Designing a minibinder against a DUF1488 family protein

The target is a DUF1488 family protein: MRIREETYWEWADPQLHSRSHDELLSDGSSIDVQVRLSRTGATQLFLGVYASHGKAMVEEYYKNRPGESMTRAMVWGVDRARALLTGGLPVEQAPLRRQA

The starting design is a minibinder of 80 residues: SPSLTARIEQEIEDHRKLVIAWEGPGISRAKQLEGLVFNAKYMIFRLKKEGSEDAARQVKVYEKALARLQRELAAARAAQ

In silico complex, binder last:
């Protein structure tokens, strides 16, 4: 079960329909990548990487992916989330990030 | 005029309809409740950030609704 941080809730919008990609890895860690169109049609992206006990290791969002379809943004987001997970982040040095 | 609780319960029901419209009429009760839990958590986040006295009253109502929805979600998952 994922424990969402403030970055996720700043991204969240219950009035917009998101497409999701969810991966659960064998060690119990997980990736959540979501894409949507904003009310003005901009491609928006969220990605989160979570430890096996649900704590967020990374949460990022992008309010605008210029020139990207939702499909392209999803591919990019999944690749980035996988790279962040496999590259390992020092827990004490990896602050949660958000994008305006 | 409806009470604050009645208005918030109506907003929750309206959101359930939206979730069903997005996911399709065959969506499980558990999946519906996941959407309602998400919406309630979002509303609590936004109302706490607003910080007005009126928002604080709404937070209390949404917190009670969230606790109920989470119990219903747990029950729906156990029944599957």
């Amino acid at each position: 079960m994922r424990i969402r941080e403030e970055t996720y809730w700043e991204w969240a919008d219950p009035q917009l329909h998101s497409r999701s990609h969810d991966e659960l890895l064998s060690d119990g860690s997980s990736i959540d990548v979501q894409v949507r169109l904003s009310r003005t049609g901009a491609t928006q992206l969220f990605l989160g990487v979570y430890a096996s006990h649900g704590k967020a290791m990374v949460e990022e969002y992008y309010k605008n992916r210029p020139g990207e379809s939702m499909t392209r943004a999803m591919v990019w987001g999944v690749d980035r989330a996988r790279a962040l997970l496999t590259g390992g982040l020092p827990v004490e040095q990896a602050p949660l990030r958000r994008q305006a | 005029s409806p009470s604050l609780t009645a208005r918030i319960e109506q907003e929750i029901e309206d959101h359930r309809k939206l979730v069903i419209a997005w996911e399709g009429p065959g969506i499980s009760r558990a999946k519906q409740l996941e959407g309602l839990v998400f919406n309630a958590k979002y509303m609590i986040f936004r109302l706490k950030k607003e910080g007005s006295e009126d928002a604080a009253r709404q937070v209390k109502v949404y917190e009670k609704a969230l606790a109920r929805l989470q119990r219903e979600l747990a029950a729906a998952r156990a029944a599957q």

The site lies near the target's N-terminus. A helix presents Glu6, Tyr8 and Trp9, and the loop after it runs through Ala12, Asp13, Pro14, Gln15, Leu16 and His17. The binder's first helix faces the loop, while its second spans both helix and loop. All structures and outcomes here are computed from models of the complex, and none is measured. Each round changes the running best binder and is judged against it.

Round 1 is Arg7Gln + Lys41Glu + Phe45Tyr. Arg7, on the first helix, has no steady contact with the target. On the second, Lys41 lies against target Trp9, and Phe45 against target Glu6, Trp9 and Glu10. For this variant, the predicted strength of binding shrinks sharply. No reliable bound arrangement emerges, so the contacts cannot show which change is responsible. The starting design stays.

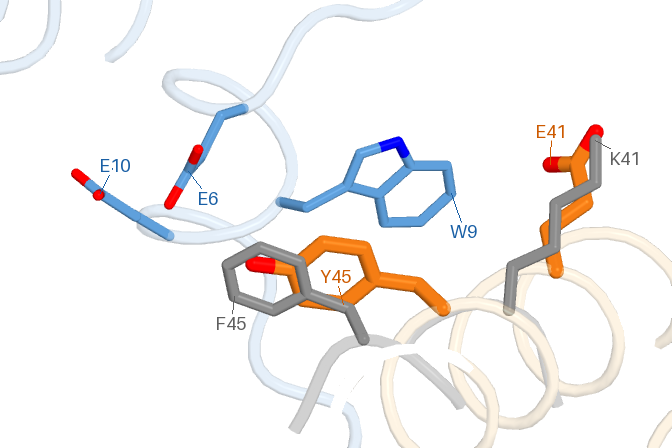
Phe45Tyr and Lys41Glu beside target Glu6, Trp9 and Glu10, with old side chains in gray, new ones in orange and target residues in blue. Each close-up shows one of several predicted models, with close polar atoms joined by dashes; only those that persist from model to model count as bonds in the text.

Round 2 is Glu11Lys + Lys41Glu + Phe45Tyr. It pairs the same two changes at target Trp9 with one at Glu11, another first-helix residue without a steady partner. Predicted binding improves, and all three changes are carried forward. Binder Glu41 and Tyr45 both rest on target Trp9, although Tyr45 gives up the two glutamates and binder Phe38 loses its Trp9 contact. Lys11 has no steady partner either. The first two rounds thus differ only at positions outside the interface, which may act through helix stability or overall charge.

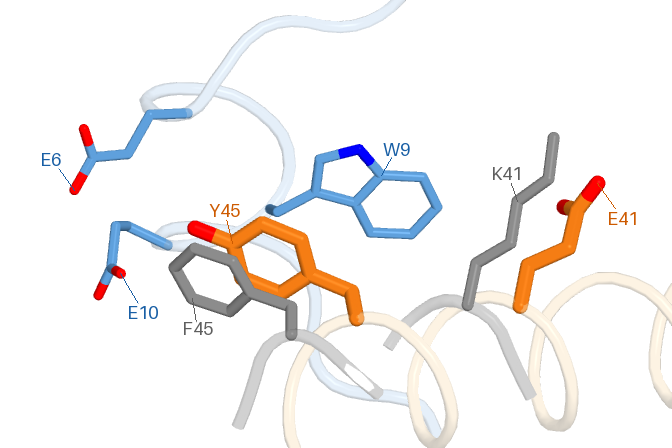
Phe45Tyr and Lys41Glu with target Glu6, Trp9 and Glu10.

Round 3 is Leu18Ala + Glu23His + Tyr42Ile. On the first helix, Leu18 touches target Gln15, and Glu23 now hydrogen-bonds to target His17. On the second, Tyr42 covers target Trp9, Ala12 and Pro14. Think of this set as a large downgrade to predicted binding. The binder cannot be placed with confidence, perhaps because three contact points are disturbed at once, and the changes are dropped.

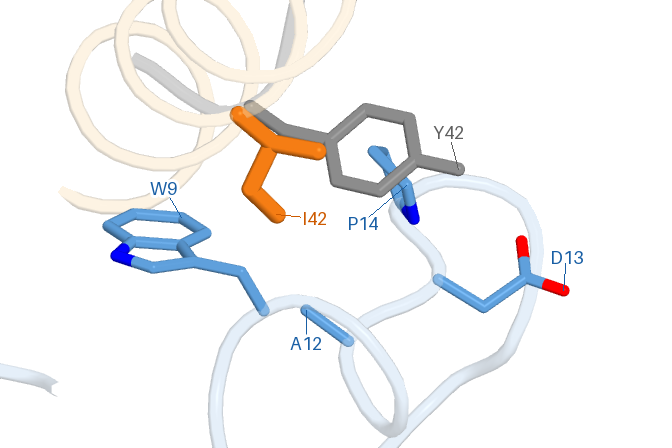
Tyr42Ile, laid onto the earlier design's pose, near target Trp9, Ala12, Asp13 and Pro14.

Round 4 is Arg29Glu + Gly35Ala, at two second-helix positions with no steady hold on the target. The predicted verdict is improved binding, and both changes are kept. Neither new residue gains a partner, but binder Phe38 regains target Trp9 while binder Leu18 slips from target Gln15. Alanine favors a helix more than glycine does, so a steadier second helix is a plausible reason, though the two changes are not tested apart.

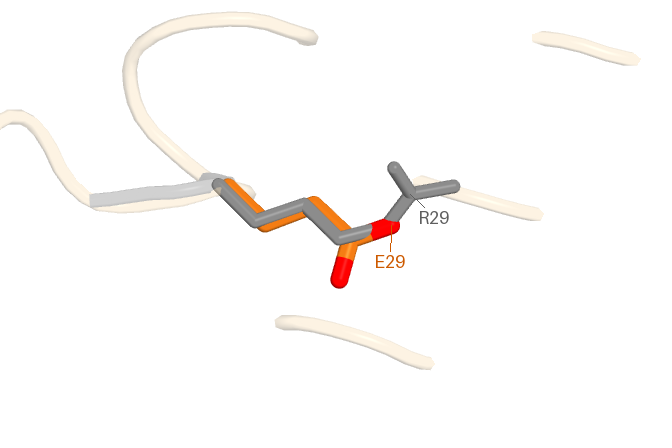
Arg29Glu, with no target residue close enough to be drawn.

Round 5 is Glu23Gln + Phe38Thr + Tyr45Trp. Glu23 bonds to target His17, Tyr45 rests on target Trp9, and Phe38 reaches from the second helix across target Tyr8, Trp9, Ala12 and Pro14. With these changes, the binder's predicted affinity falls, and the running best stands. Gln23 only grazes His17, and Thr38 keeps Tyr8 and Trp9 but misses the loop. Trp45 adds target Glu6 and Glu10, which apparently does not make up for those losses.

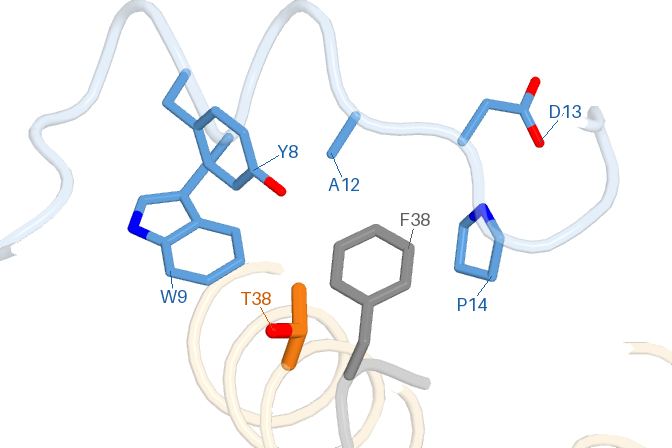
Phe38Thr among target Tyr8, Trp9, Ala12, Asp13 and Pro14.

Round 6 is Tyr45Gln alone, at a ring that lies on target Trp9. The modelled interface is likely far worse than that of the running best, and the change is discarded. The binder finds no dependable position. Glutamine can form hydrogen bonds as tyrosine can, so what is missing is probably the broad, flat surface that suits a tryptophan neighbor.

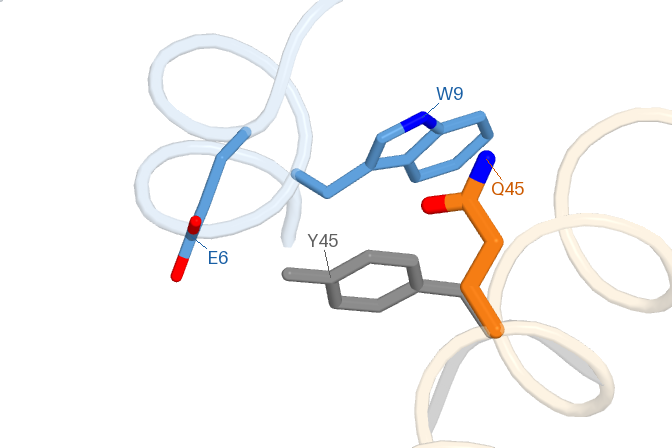
Tyr45Gln, laid onto the earlier design's pose, beside target Glu6 and Trp9.

Round 7 is Glu23Arg + Tyr45Phe, at the residues that meet target His17 and Trp9, respectively. For this variant, the computed strength of binding shrinks greatly, and neither change is kept. No convincing complex forms in the model. Phenylalanine at 45 does sit on Trp9 in the starting design, which casts suspicion on the charge reversal at 23, but the lost tyrosine hydroxyl may also matter.

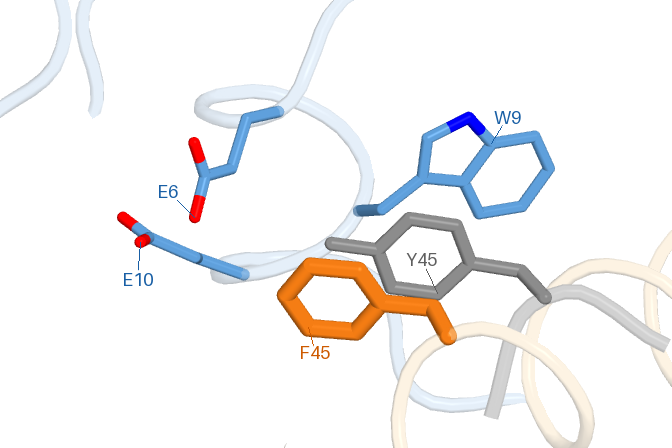
Tyr45Phe beside target Glu6, Trp9 and Glu10.

Round 8 is Glu23Asp + Glu41Ala. Glu23 hydrogen-bonds to target His17, and Glu41 lies along target Trp9. Predicted binding deteriorates, so the pair is set aside. Asp23 preserves the hydrogen bond and binder Leu18 returns to target Gln15, but Ala41 hardly reaches Trp9. Position 41 may need a longer side chain to cover that ring, although a cost from the shorter acid at 23 cannot be excluded.

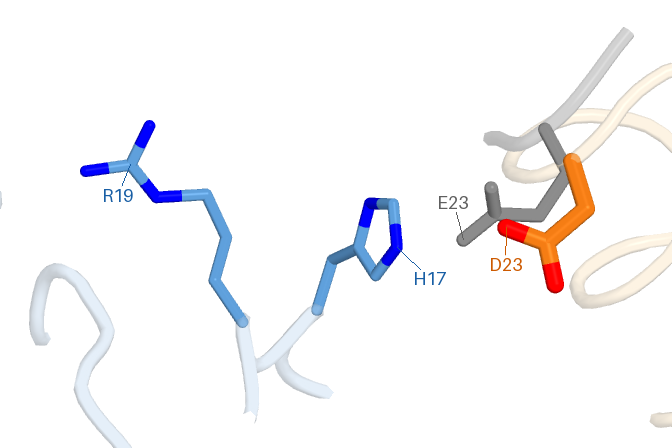
Glu23Asp near target His17 and Arg19.

Round 9 is Trp22Arg. This first-helix tryptophan spreads over target Gln15, Leu16 and His17. Think of the change as a major downgrade to expected binding, so Trp22 stays. Arg22 still touches His17 and gains a hydrogen bond to the backbone of target Pro14, but it leaves Gln15 and Leu16. A polar bond that must compete with water seems a poor exchange for a wide ring covering the loop.

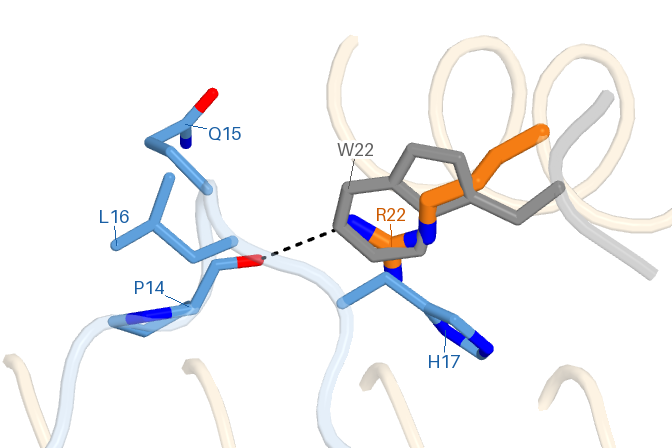
Trp22Arg beside target Pro14, Gln15, Leu16 and His17.

Round 10 is Asn39Asp, at a second-helix residue that touches target Pro14. The predicted verdict is essentially unchanged binding, and the running best keeps Asn39. Asp39 meets the same proline. The two side chains are alike in size and shape, which suggests that this contact is fairly indifferent to the added charge.

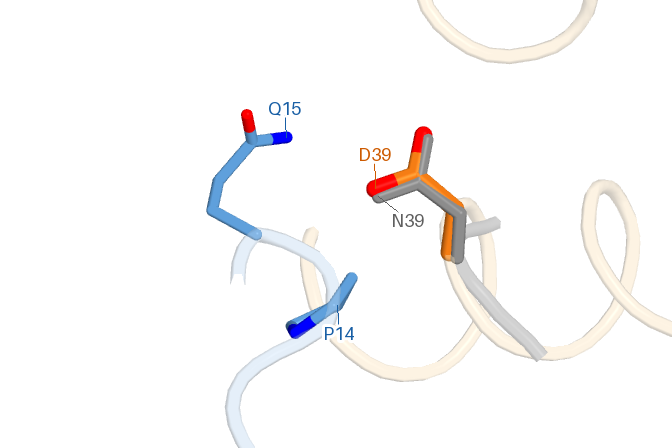
Asn39Asp next to target Pro14 and Gln15.

Round 11 is Leu18Phe + Phe38Asp + Lys49Ile. Leu18 only brushes target Gln15, Phe38 spans target Tyr8, Trp9, Ala12 and Pro14, and Lys49, on the second helix, forms a salt bridge with target Glu6. With these changes, modelled affinity falls steeply, and none is retained. The binder's placement becomes uncertain. Putting a carboxylate against a largely nonpolar patch is probably costly, but the lost salt bridge and the added bulk at 18 could contribute.

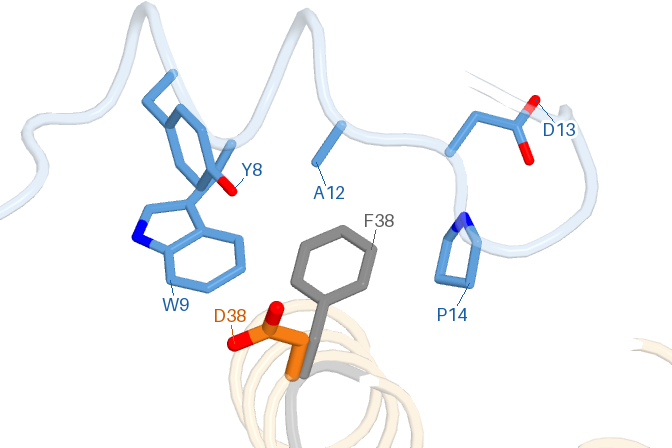
Phe38Asp, laid onto the earlier design's pose, among target Tyr8, Trp9, Ala12 and Pro14.

Round 12 is Phe38Arg + Tyr42Gln + Lys49Ser. Both rings contact target Trp9, Ala12 and Pro14, Phe38 also meets target Tyr8, and Lys49 pairs with target Glu6. The predicted interface is likely much poorer than that of the running best, which stays in place. The model settles on no trustworthy arrangement. Flexible polar side chains presumably cannot replace the surface of two neighboring rings, though the three changes are not separated.

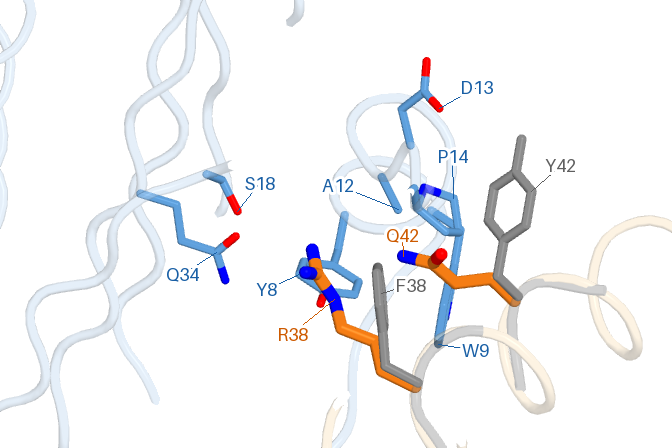
Tyr42Gln and Phe38Arg, laid onto the earlier design's pose, near target Tyr8, Trp9, Ala12 and Pro14.

Round 13 is His15Arg + Leu18Ile + Glu23Met, all on the first helix. His15 leans on target Pro14, Leu18 skims target Gln15, and Glu23 bonds to target His17. For this variant, the expected strength of binding shrinks sharply, and the set is dropped. Arg15 hydrogen-bonds to the Pro14 backbone, but Ile18 has no steady contact and Met23 scarcely meets His17. Binder Phe38 also loses target Trp9, and binder Asn39 loses Pro14. As in round 9, a new backbone bond appears not to repay the lost contacts.

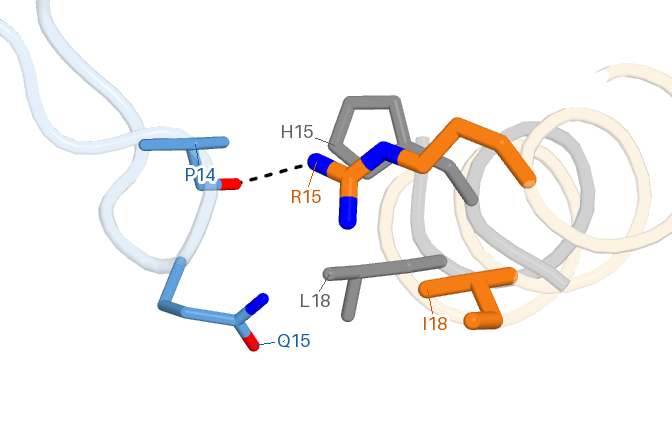
His15Arg and Leu18Ile beside target Pro14 and Gln15.

Round 14 is Asn39Phe, again at the asparagine that touches target Pro14. Predicted binding improves, and the change joins the running best. Phe39 lies on the same proline, with no new partner. Aromatic faces pair well with proline rings, so the gain likely comes from a better version of the same contact, one that neither asparagine nor aspartate can offer.

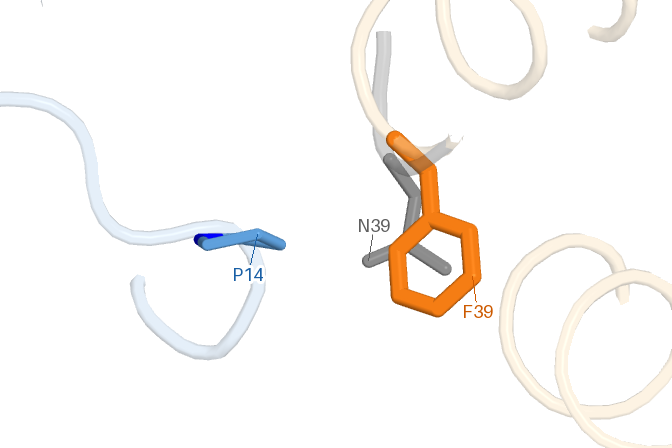
Asn39Phe next to target Pro14.

Round 15 is Tyr42Met, at the ring covering target Trp9, Ala12 and Pro14. Think of it as a large downgrade to computed binding, so Tyr42 is kept. The binder has no well-defined position on the target. Methionine is sizeable and nonpolar, which suggests that hydrophobicity alone is insufficient and that tyrosine's rigid ring, or possibly its hydroxyl, matters here.

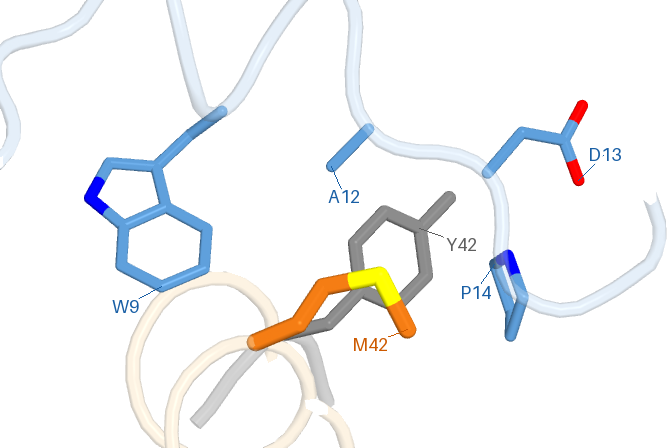
Tyr42Met near target Trp9, Ala12, Asp13 and Pro14.

Round 16 is Tyr42Ile, this time alone, at the same contact with target Trp9, Ala12 and Pro14. The predicted verdict is greatly reduced binding, and the change is discarded. Ile42 holds Ala12 and Pro14 but loses Trp9, and the binder shifts. Its Val19 now meets target His17, and its Glu23 lies against target His17 and Arg19. Meanwhile its His15 leaves target Pro14, and its Trp22 leaves target Gln15 and Leu16. Tyrosine seems to set the binder's position by bridging the target's helix and loop, which fits the poor showing of every variant that replaces it.

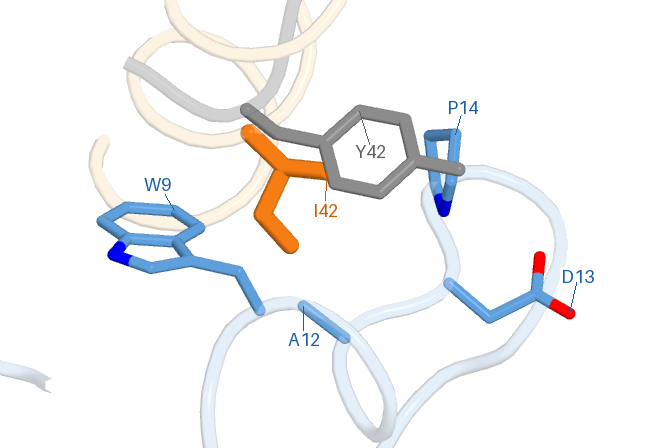
Tyr42Ile near target Trp9, Ala12, Asp13 and Pro14.

The overall best is the design from round 14, carrying Glu11Lys + Arg29Glu + Gly35Ala + Asn39Phe + Lys41Glu + Phe45Tyr. Its interface is modelled with confidence, and it is predicted to bind far better than the start.

Its sequence is: SPSLTARIEQKIEDHRKLVIAWEGPGISEAKQLEALVFFAEYMIYRLKKEGSEDAARQVKVYEKALARLQRELAAARAAQ

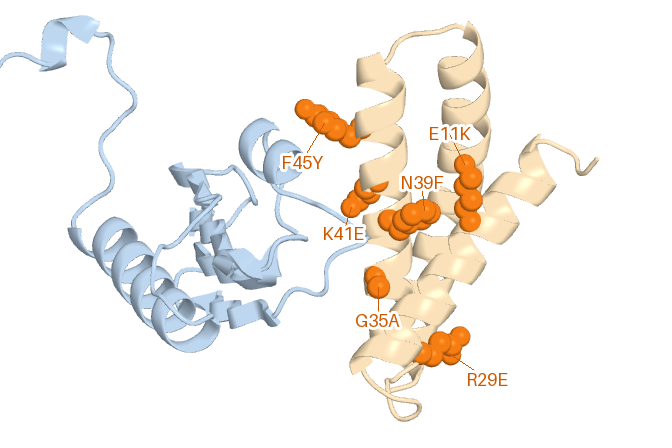
The whole final complex, with the target in pale blue, the binder in pale orange and side chains that differ from the start as orange spheres.

Against this target, the predictions favor a binder that lays aromatic rings over target Trp9 and the loop around Pro14. Single changes give the clearest support, pointing to binder Trp22 across target Gln15 to His17, Phe39 on Pro14, Tyr42 between Trp9 and the loop, and Tyr45 on Trp9. Combined changes suggest, less firmly, that the binder should keep Phe38 across the nonpolar patch, His15 against Pro14, a long side chain such as Glu41 beside Trp9, and an acid, preferably Glu23, to hydrogen-bond with His17. Positions outside the interface also appear to count, possibly through helix stability or charge. The predictions disfavor replacing the binder's interface rings with small, polar or charged side chains, using aliphatic ones at 42, and trading broad packing for a hydrogen bond to the target's backbone.